Target, a DUF1330 domain-containing protein: MPSAYILANVEVTNAQQYEEYRRLSTVAMQKHGAEVCVRGGKVEVLEGDWSPKRVVLLRFPTTEQARAFYDSAEYQAARAARQGAAVMRMVLIEGV

Starting design, an 81-residue minibinder: SPLERYARRAIERMVEEVLAKPEGERLEAMQALWLQLSDRLAEAILAERGDDFDEDDVNAADYYQTLFVRTLKRRLAEAAQ

Backbone model:
């Protein structure tokens, strides 16, 4: 089974509220086996007319585990806490 | 900065705490301390920044949590040589 990734591009619009999401999503990541590959690291655009602000890249052993993380009670609680605090663009990507 | 010094000292203490554990207990210890560090960083940043808390502070918190894991992985690799 190929690895799976969750990639998010985040524009934080209320940083104090977003911090609660960060804390709750940390719990969800831990519980559901996420490997944190990138979380808020410095971004340098090499090509293209775009400007990602905050990027998160998580790796999971399988697509099923990535889906389970996203659908989990822990992550859904984090999503609720995030409401109104960020513009989130998130995808699940099958690896090799 | 006072936050950077705080974070780096906390990371060093937590790394040493994991390394002091028997090998079979290290993963669980690292996982527990990773969550603890998240909470301590959030508290420290909010206490320092108050209403000035912004996206750069969010990124800084994530950076130090990541630095803990990277530092621990490096130390474990060196010990295995």
């Amino acid at each position: 089974m190929p690895s799976a990734y969750i990639l998010a591009n985040v524009e934080v619009t209320n940083a104090q509220q977003y911090e609660e999401y960060r804390r709750l999503s940390t719990v969800a990541m831990q519980k559901h086996g996420a490997e944190v590959c990138v979380r808020g690291g410095k971004v340098e655009v090499l090509e293209g007319d775009w400007s990602p602000k905050r990027v998160v890249l998580l790796r999971f052993p399988t697509t099923e585990q990535a889906r389970a993380f996203y659908d989990s009670a822990e992550y859904q609680a984090a999503r609720a806490a995030r409401q109104g605090a960020a513009v989130m663009r998130m995808v699940l990507i099958e690896g090799v | 900065s006072p936050l950077e010094r705080y974070a780096r000292r906390a990371i060093e203490r937590m790394v040493e705490e994991v390394l002091a554990k028997p090998e079979g207990e290290r993963l669980e210890a690292m996982q527990a301390l990773w969550l603890q560090l998240s909470d301590r960083l959030a508290e420290a940043i909010l206490a320092e920044r108050g209403d000035d808390f912004d996206e750069d502070d969010v990124n800084a918190a994530d950076y130090y949590q990541t630095l803990f894991v990277r530092t621990l992985k490096r130390r474990l690799a060196e010990a295995a040589q």

All structures and binding outcomes here were predicted from modeled complexes, not measured.

## Variant 1: Asp62Gln

With Asp62Gln, the binder was predicted to rank below the starting design, which remained the reference. In binder helix 3, Asp62 had formed salt bridges with target Arg22, Arg39 and Arg54. The variant could not be placed reliably on the target, probably because a neutral amide could not replace a negative charge among these arginines.

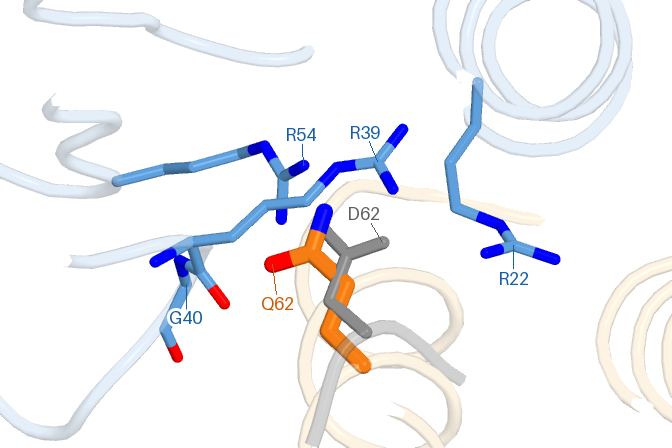
Asp62Gln laid onto the earlier design's pose, with the old side chain gray, the new one orange and target Arg22, Arg39, Gly40 and Arg54 blue. Here and below, any dashes link polar atoms that lie close in one sampled model; the text goes by what most predictions agree on, which may be fewer bonds.

## Variant 2: Phe53Leu

When Phe53Leu went into the binder, predicted affinity held, and the reference stayed. From the loop before helix 3, Phe53 had rested against target Ala15, Gln16 and Glu19. Leucine kept Ala15 and Glu19, suggesting that a smaller hydrophobic group sufficed.

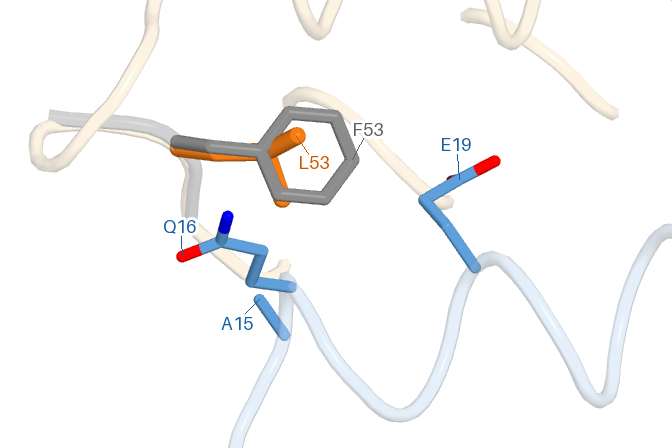
Phe53Leu beside target Ala15, Gln16 and Glu19.

## Variant 3: Ala42Phe

The binder with Ala42Phe was a stronger predicted hit and became the reference. Both side chains touched target Glu19 from helix 2, but the ring plausibly covered more surface. Elsewhere, binder Glu55 gained a hydrogen bond to the target's Val12 backbone, and binder Trp34 traded target Met29, Gln30 and Val36 for Arg39.

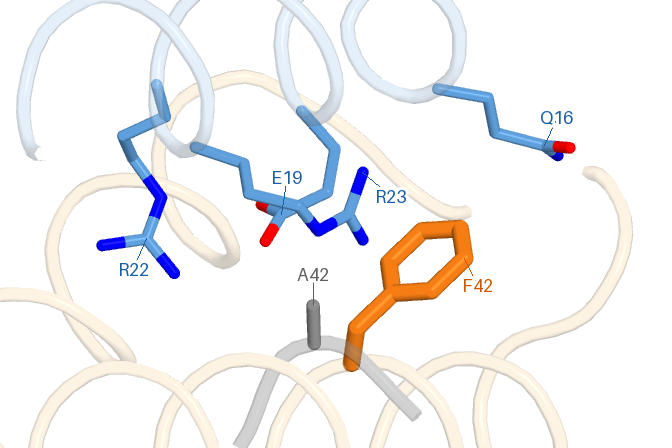
Ala42Phe with target Gln16, Glu19, Arg22 and Arg23.

## Variant 4: Phe42Tyr

For Phe42Tyr, the computed call was far worse, so Phe42 stayed. Tyrosine still lay against target Glu19, but binder Trp34 lost target Arg39 and binder Leu46 lost target Gln16. The added hydroxyl may have unsettled helix 2, though the local contact did not explain so large a drop.

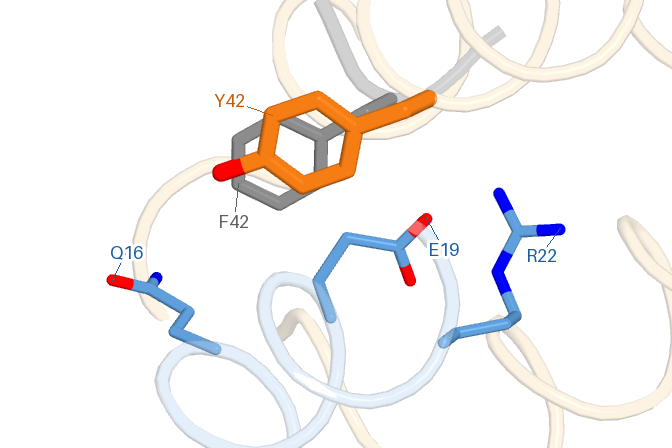
Phe42Tyr near target Gln16, Glu19 and Arg22.

## Variant 5: Glu17Arg

With Glu17Arg, the modeled binder ranked alongside the reference, and the change was not kept. Neither residue made lasting contact with the target from helix 1, which probably explained why reversing the charge mattered little. A hydrogen bond from the binder's Gly50 backbone to target Gln16 disappeared without evident cost.

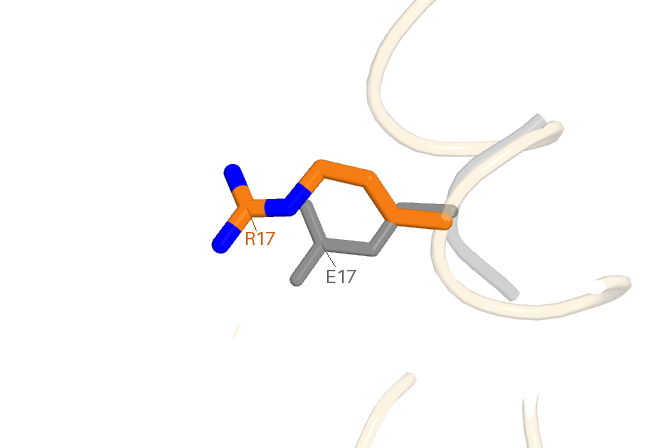
Glu17Arg, with no target residue near enough to draw.

## Variant 6: Ala61Ile

Putting Ala61Ile into the binder left predicted affinity about level, and alanine stayed. In helix 3, Ala61 had only grazed target Arg22, whereas isoleucine packed against it. Any gain may have been offset as binder Trp34 lost target Arg39 and binder Glu55 lost its hydrogen bond to target Val12.

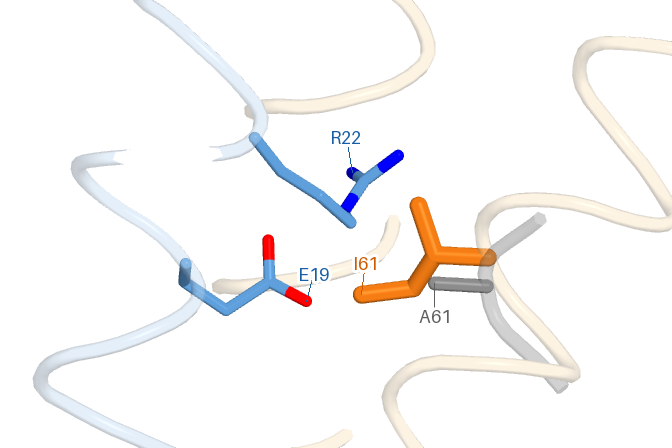
Ala61Ile beside target Glu19 and Arg22.

## Variant 7: Asn59Gln

The binder with Asn59Gln was a weaker predicted hit than the reference and was set aside. In helix 3, Asn59 had sat against target Gly40 and hydrogen-bonded to target Arg54. Glutamine bonded to the Gly40 backbone instead, and binder Ser38 and Gly50 lost their hydrogen bonds to target Arg22 and Gln16, respectively. The extra methylene apparently carried the amide out of position.

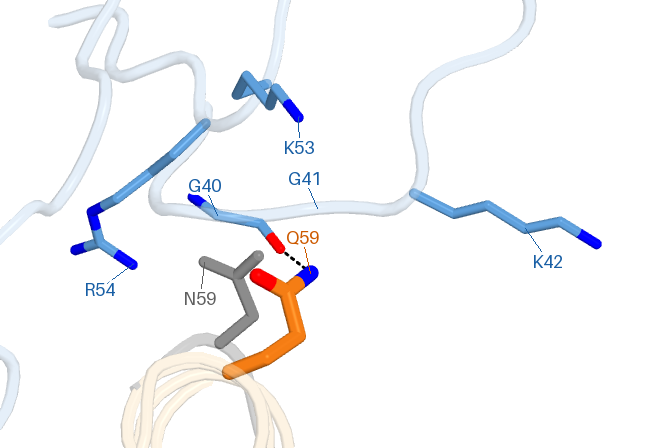
Asn59Gln among target Gly40, Gly41, Lys42, Lys53 and Arg54.

## Variant 8: Leu35Thr

The prediction for Leu35Thr came out worse, and leucine was retained. From helix 2, Leu35 had covered target Thr26 and Val27, while threonine merely brushed target Gln30. The shorter, more polar side chain seemed unable to bury that patch of target helix.

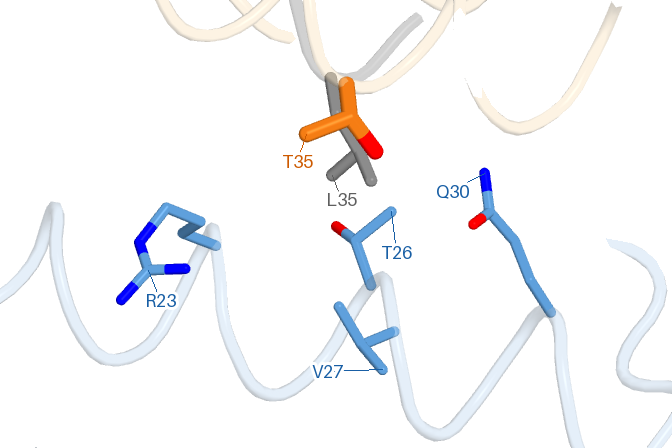
Leu35Thr facing target Arg23, Thr26, Val27 and Gln30.

## Variant 9: Asp54Ile

With Asp54Ile, the binder was predicted to rank far below the reference, and the change was dropped. Binder Asp54 had made only glancing contact with target Ala15, and the variant had no dependable placement, so contacts did not explain the result. Aspartate may have stabilized the loop leading into helix 3, as it often does just before a helix.

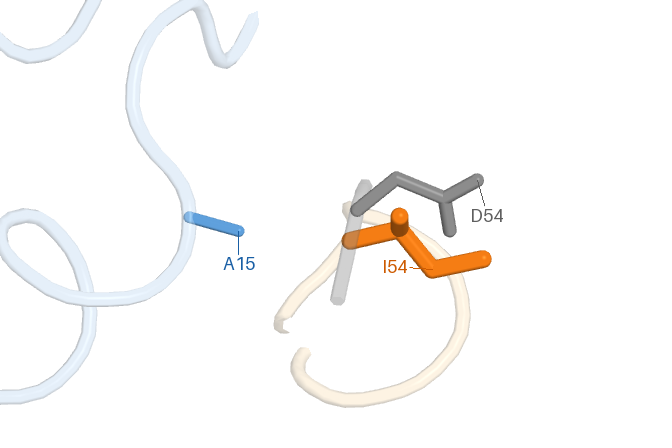
Asp54Ile near target Ala15.

## Variant 10: Val58Glu

When Val58Glu was introduced, predicted affinity fell sharply, so valine stayed. In helix 3, Val58 had nestled against target Ala15 and Tyr18. The variant's position on the target was uncertain, but burying a carboxylate against these largely nonpolar groups would probably have been costly.

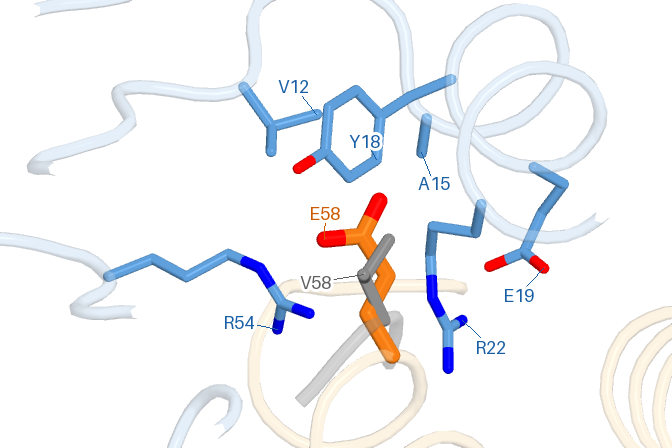
Val58Glu with target Val12, Ala15, Tyr18, Glu19, Arg22 and Arg54.

## Variant 11: Ala61Leu

The binder with Ala61Leu was modeled as a comparable hit and did not replace the reference. Like isoleucine, leucine made fuller contact with target Arg22 than alanine had. Hydrogen bonds from binder Gly50 to target Gln16 and from binder Glu55 to target Val12 were lost, perhaps canceling the benefit.

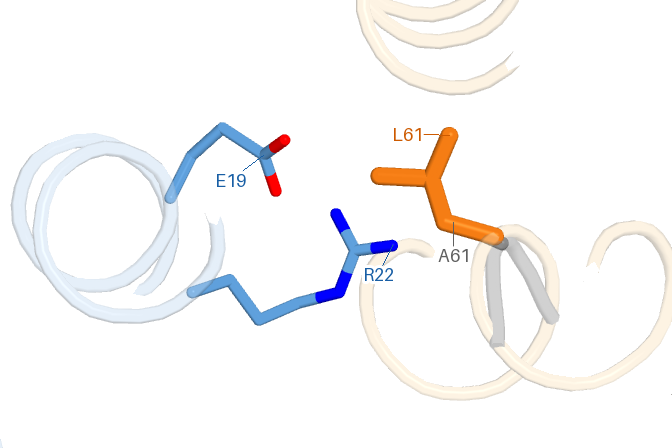
Ala61Leu beside target Glu19 and Arg22.

## Variant 12: Asn59Val

For Asn59Val, the computed call was far worse, and the reference stood. No trustworthy complex emerged. Valine's side chain could not supply asparagine's hydrogen bond to target Arg54, and together with the glutamine result, this suggested that both polarity and length mattered here.

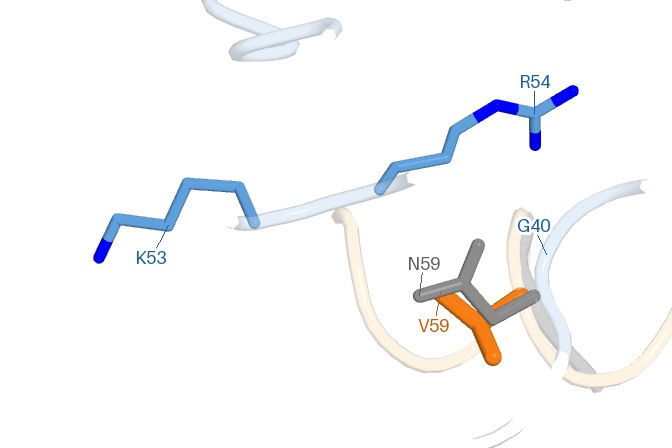
Asn59Val near target Gly40, Lys53 and Arg54.

## Variant 13: Gln65Glu

With Gln65Glu, the binder was predicted to rank far above the reference and took its place. In helix 3, Gln65 had hydrogen-bonded to target Arg22, whereas glutamate formed salt bridges with both Arg22 and Arg39. The two side chains being similar in shape, charge was the likely cause. Binder Trp34 also exchanged target Arg39 for Gln30 and Val36.

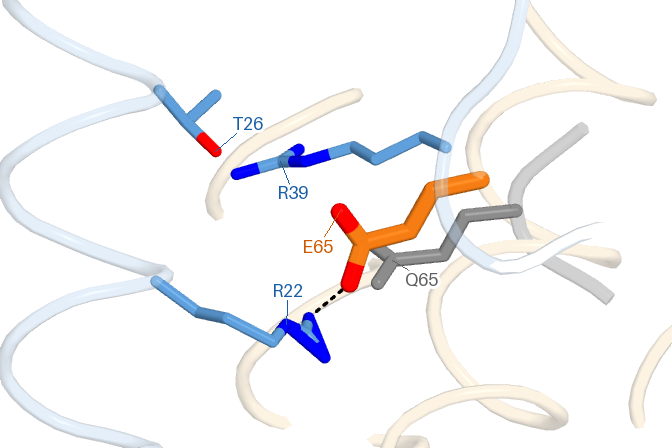
Gln65Glu with target Arg22, Thr26 and Arg39.

## Variant 14: Trp34Gln

When Trp34Gln went into the new reference, predicted affinity held, and tryptophan was retained. From helix 2, Trp34 had lain across target Thr26, Gln30 and Val36. Glutamine replaced that packing with a hydrogen bond to Gln30, suggesting that the large ring was dispensable.

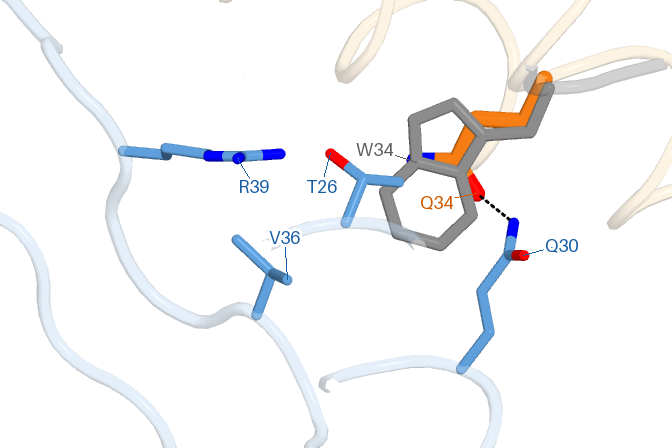
Trp34Gln facing target Thr26, Gln30, Val36 and Arg39.

## Variant 15: Ala61Ile with Glu65 present

The binder with Ala61Ile was a stronger predicted hit this time and became the reference. Where alanine had skimmed target Arg22, isoleucine packed against both Arg22 and Glu19. Only Gln65Glu distinguished this design from variant 6, so the new salt bridges may have positioned Arg22 to suit the larger side chain.

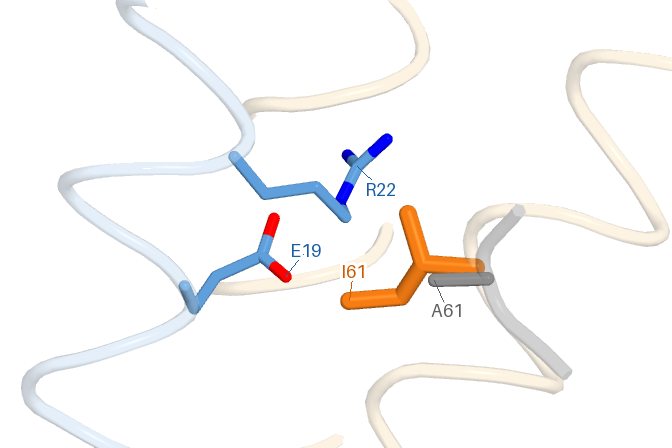
Ala61Ile with target Glu19 and Arg22.

## Variant 16: Ile61Asn

The prediction for Ile61Asn came out far worse, so isoleucine stayed. Asparagine still touched target Arg22 but replaced the packing against target Glu19 with a hydrogen bond. That bond probably could not repay the lost nonpolar contact and the cost of stripping water from an amide.

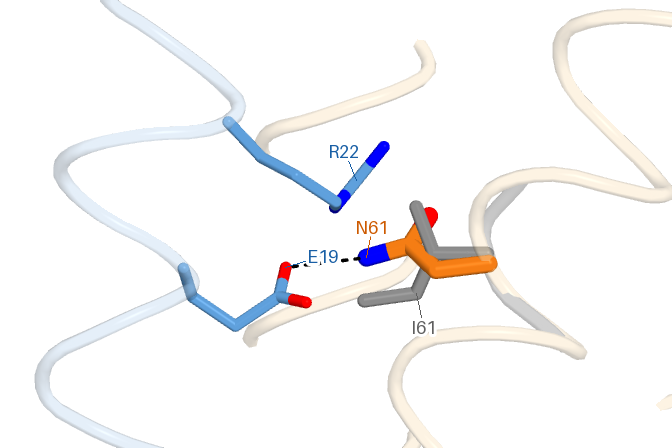
Ile61Asn beside target Glu19 and Arg22.

## The final design

The best design was variant 15, which carried Ala42Phe, Gln65Glu and Ala61Ile and was predicted to bind far better than the starting design.

Final sequence: SPLERYARRAIERMVEEVLAKPEGERLEAMQALWLQLSDRLFEAILAERGDDFDEDDVNAIDYYETLFVRTLKRRLAEAAQ

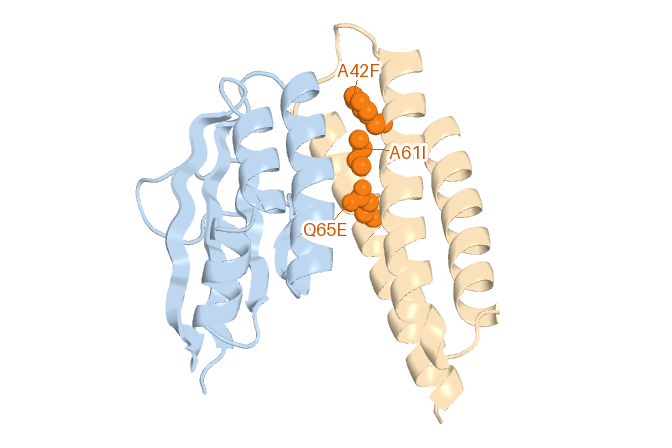
The whole final complex, with the target pale blue, the binder pale orange and the side chains changed from the start as orange spheres.

## What this target wants from a binder

The predictions favored negative charge facing the target's arginine cluster: binder Asp62 paired with Arg22, Arg39 and Arg54, and binder Glu65 with Arg22 and Arg39. Glutamine was poorer at either position. Nearby, the short amide of binder Asn59, bonded to target Arg54, was preferred to glutamine or valine.

Around this polar center, the models favored hydrophobic binder side chains: Leu35 against target Thr26 and Val27, Phe42 against target Glu19, Val58 against target Tyr18, and Ile61 against target Glu19 and Arg22. Ile61 helped only once Glu65 was present, so a neutral change could be worth revisiting in a new background. The binder tolerated arginine at 17, glutamine at 34 and leucine at 53.

The changes to avoid, by these predictions, were polar or charged replacements at the packing positions: threonine at 35, tyrosine at 42, glutamate at 58 and asparagine at 61. They also favored keeping binder Asp54 over isoleucine, even though it hardly met the target.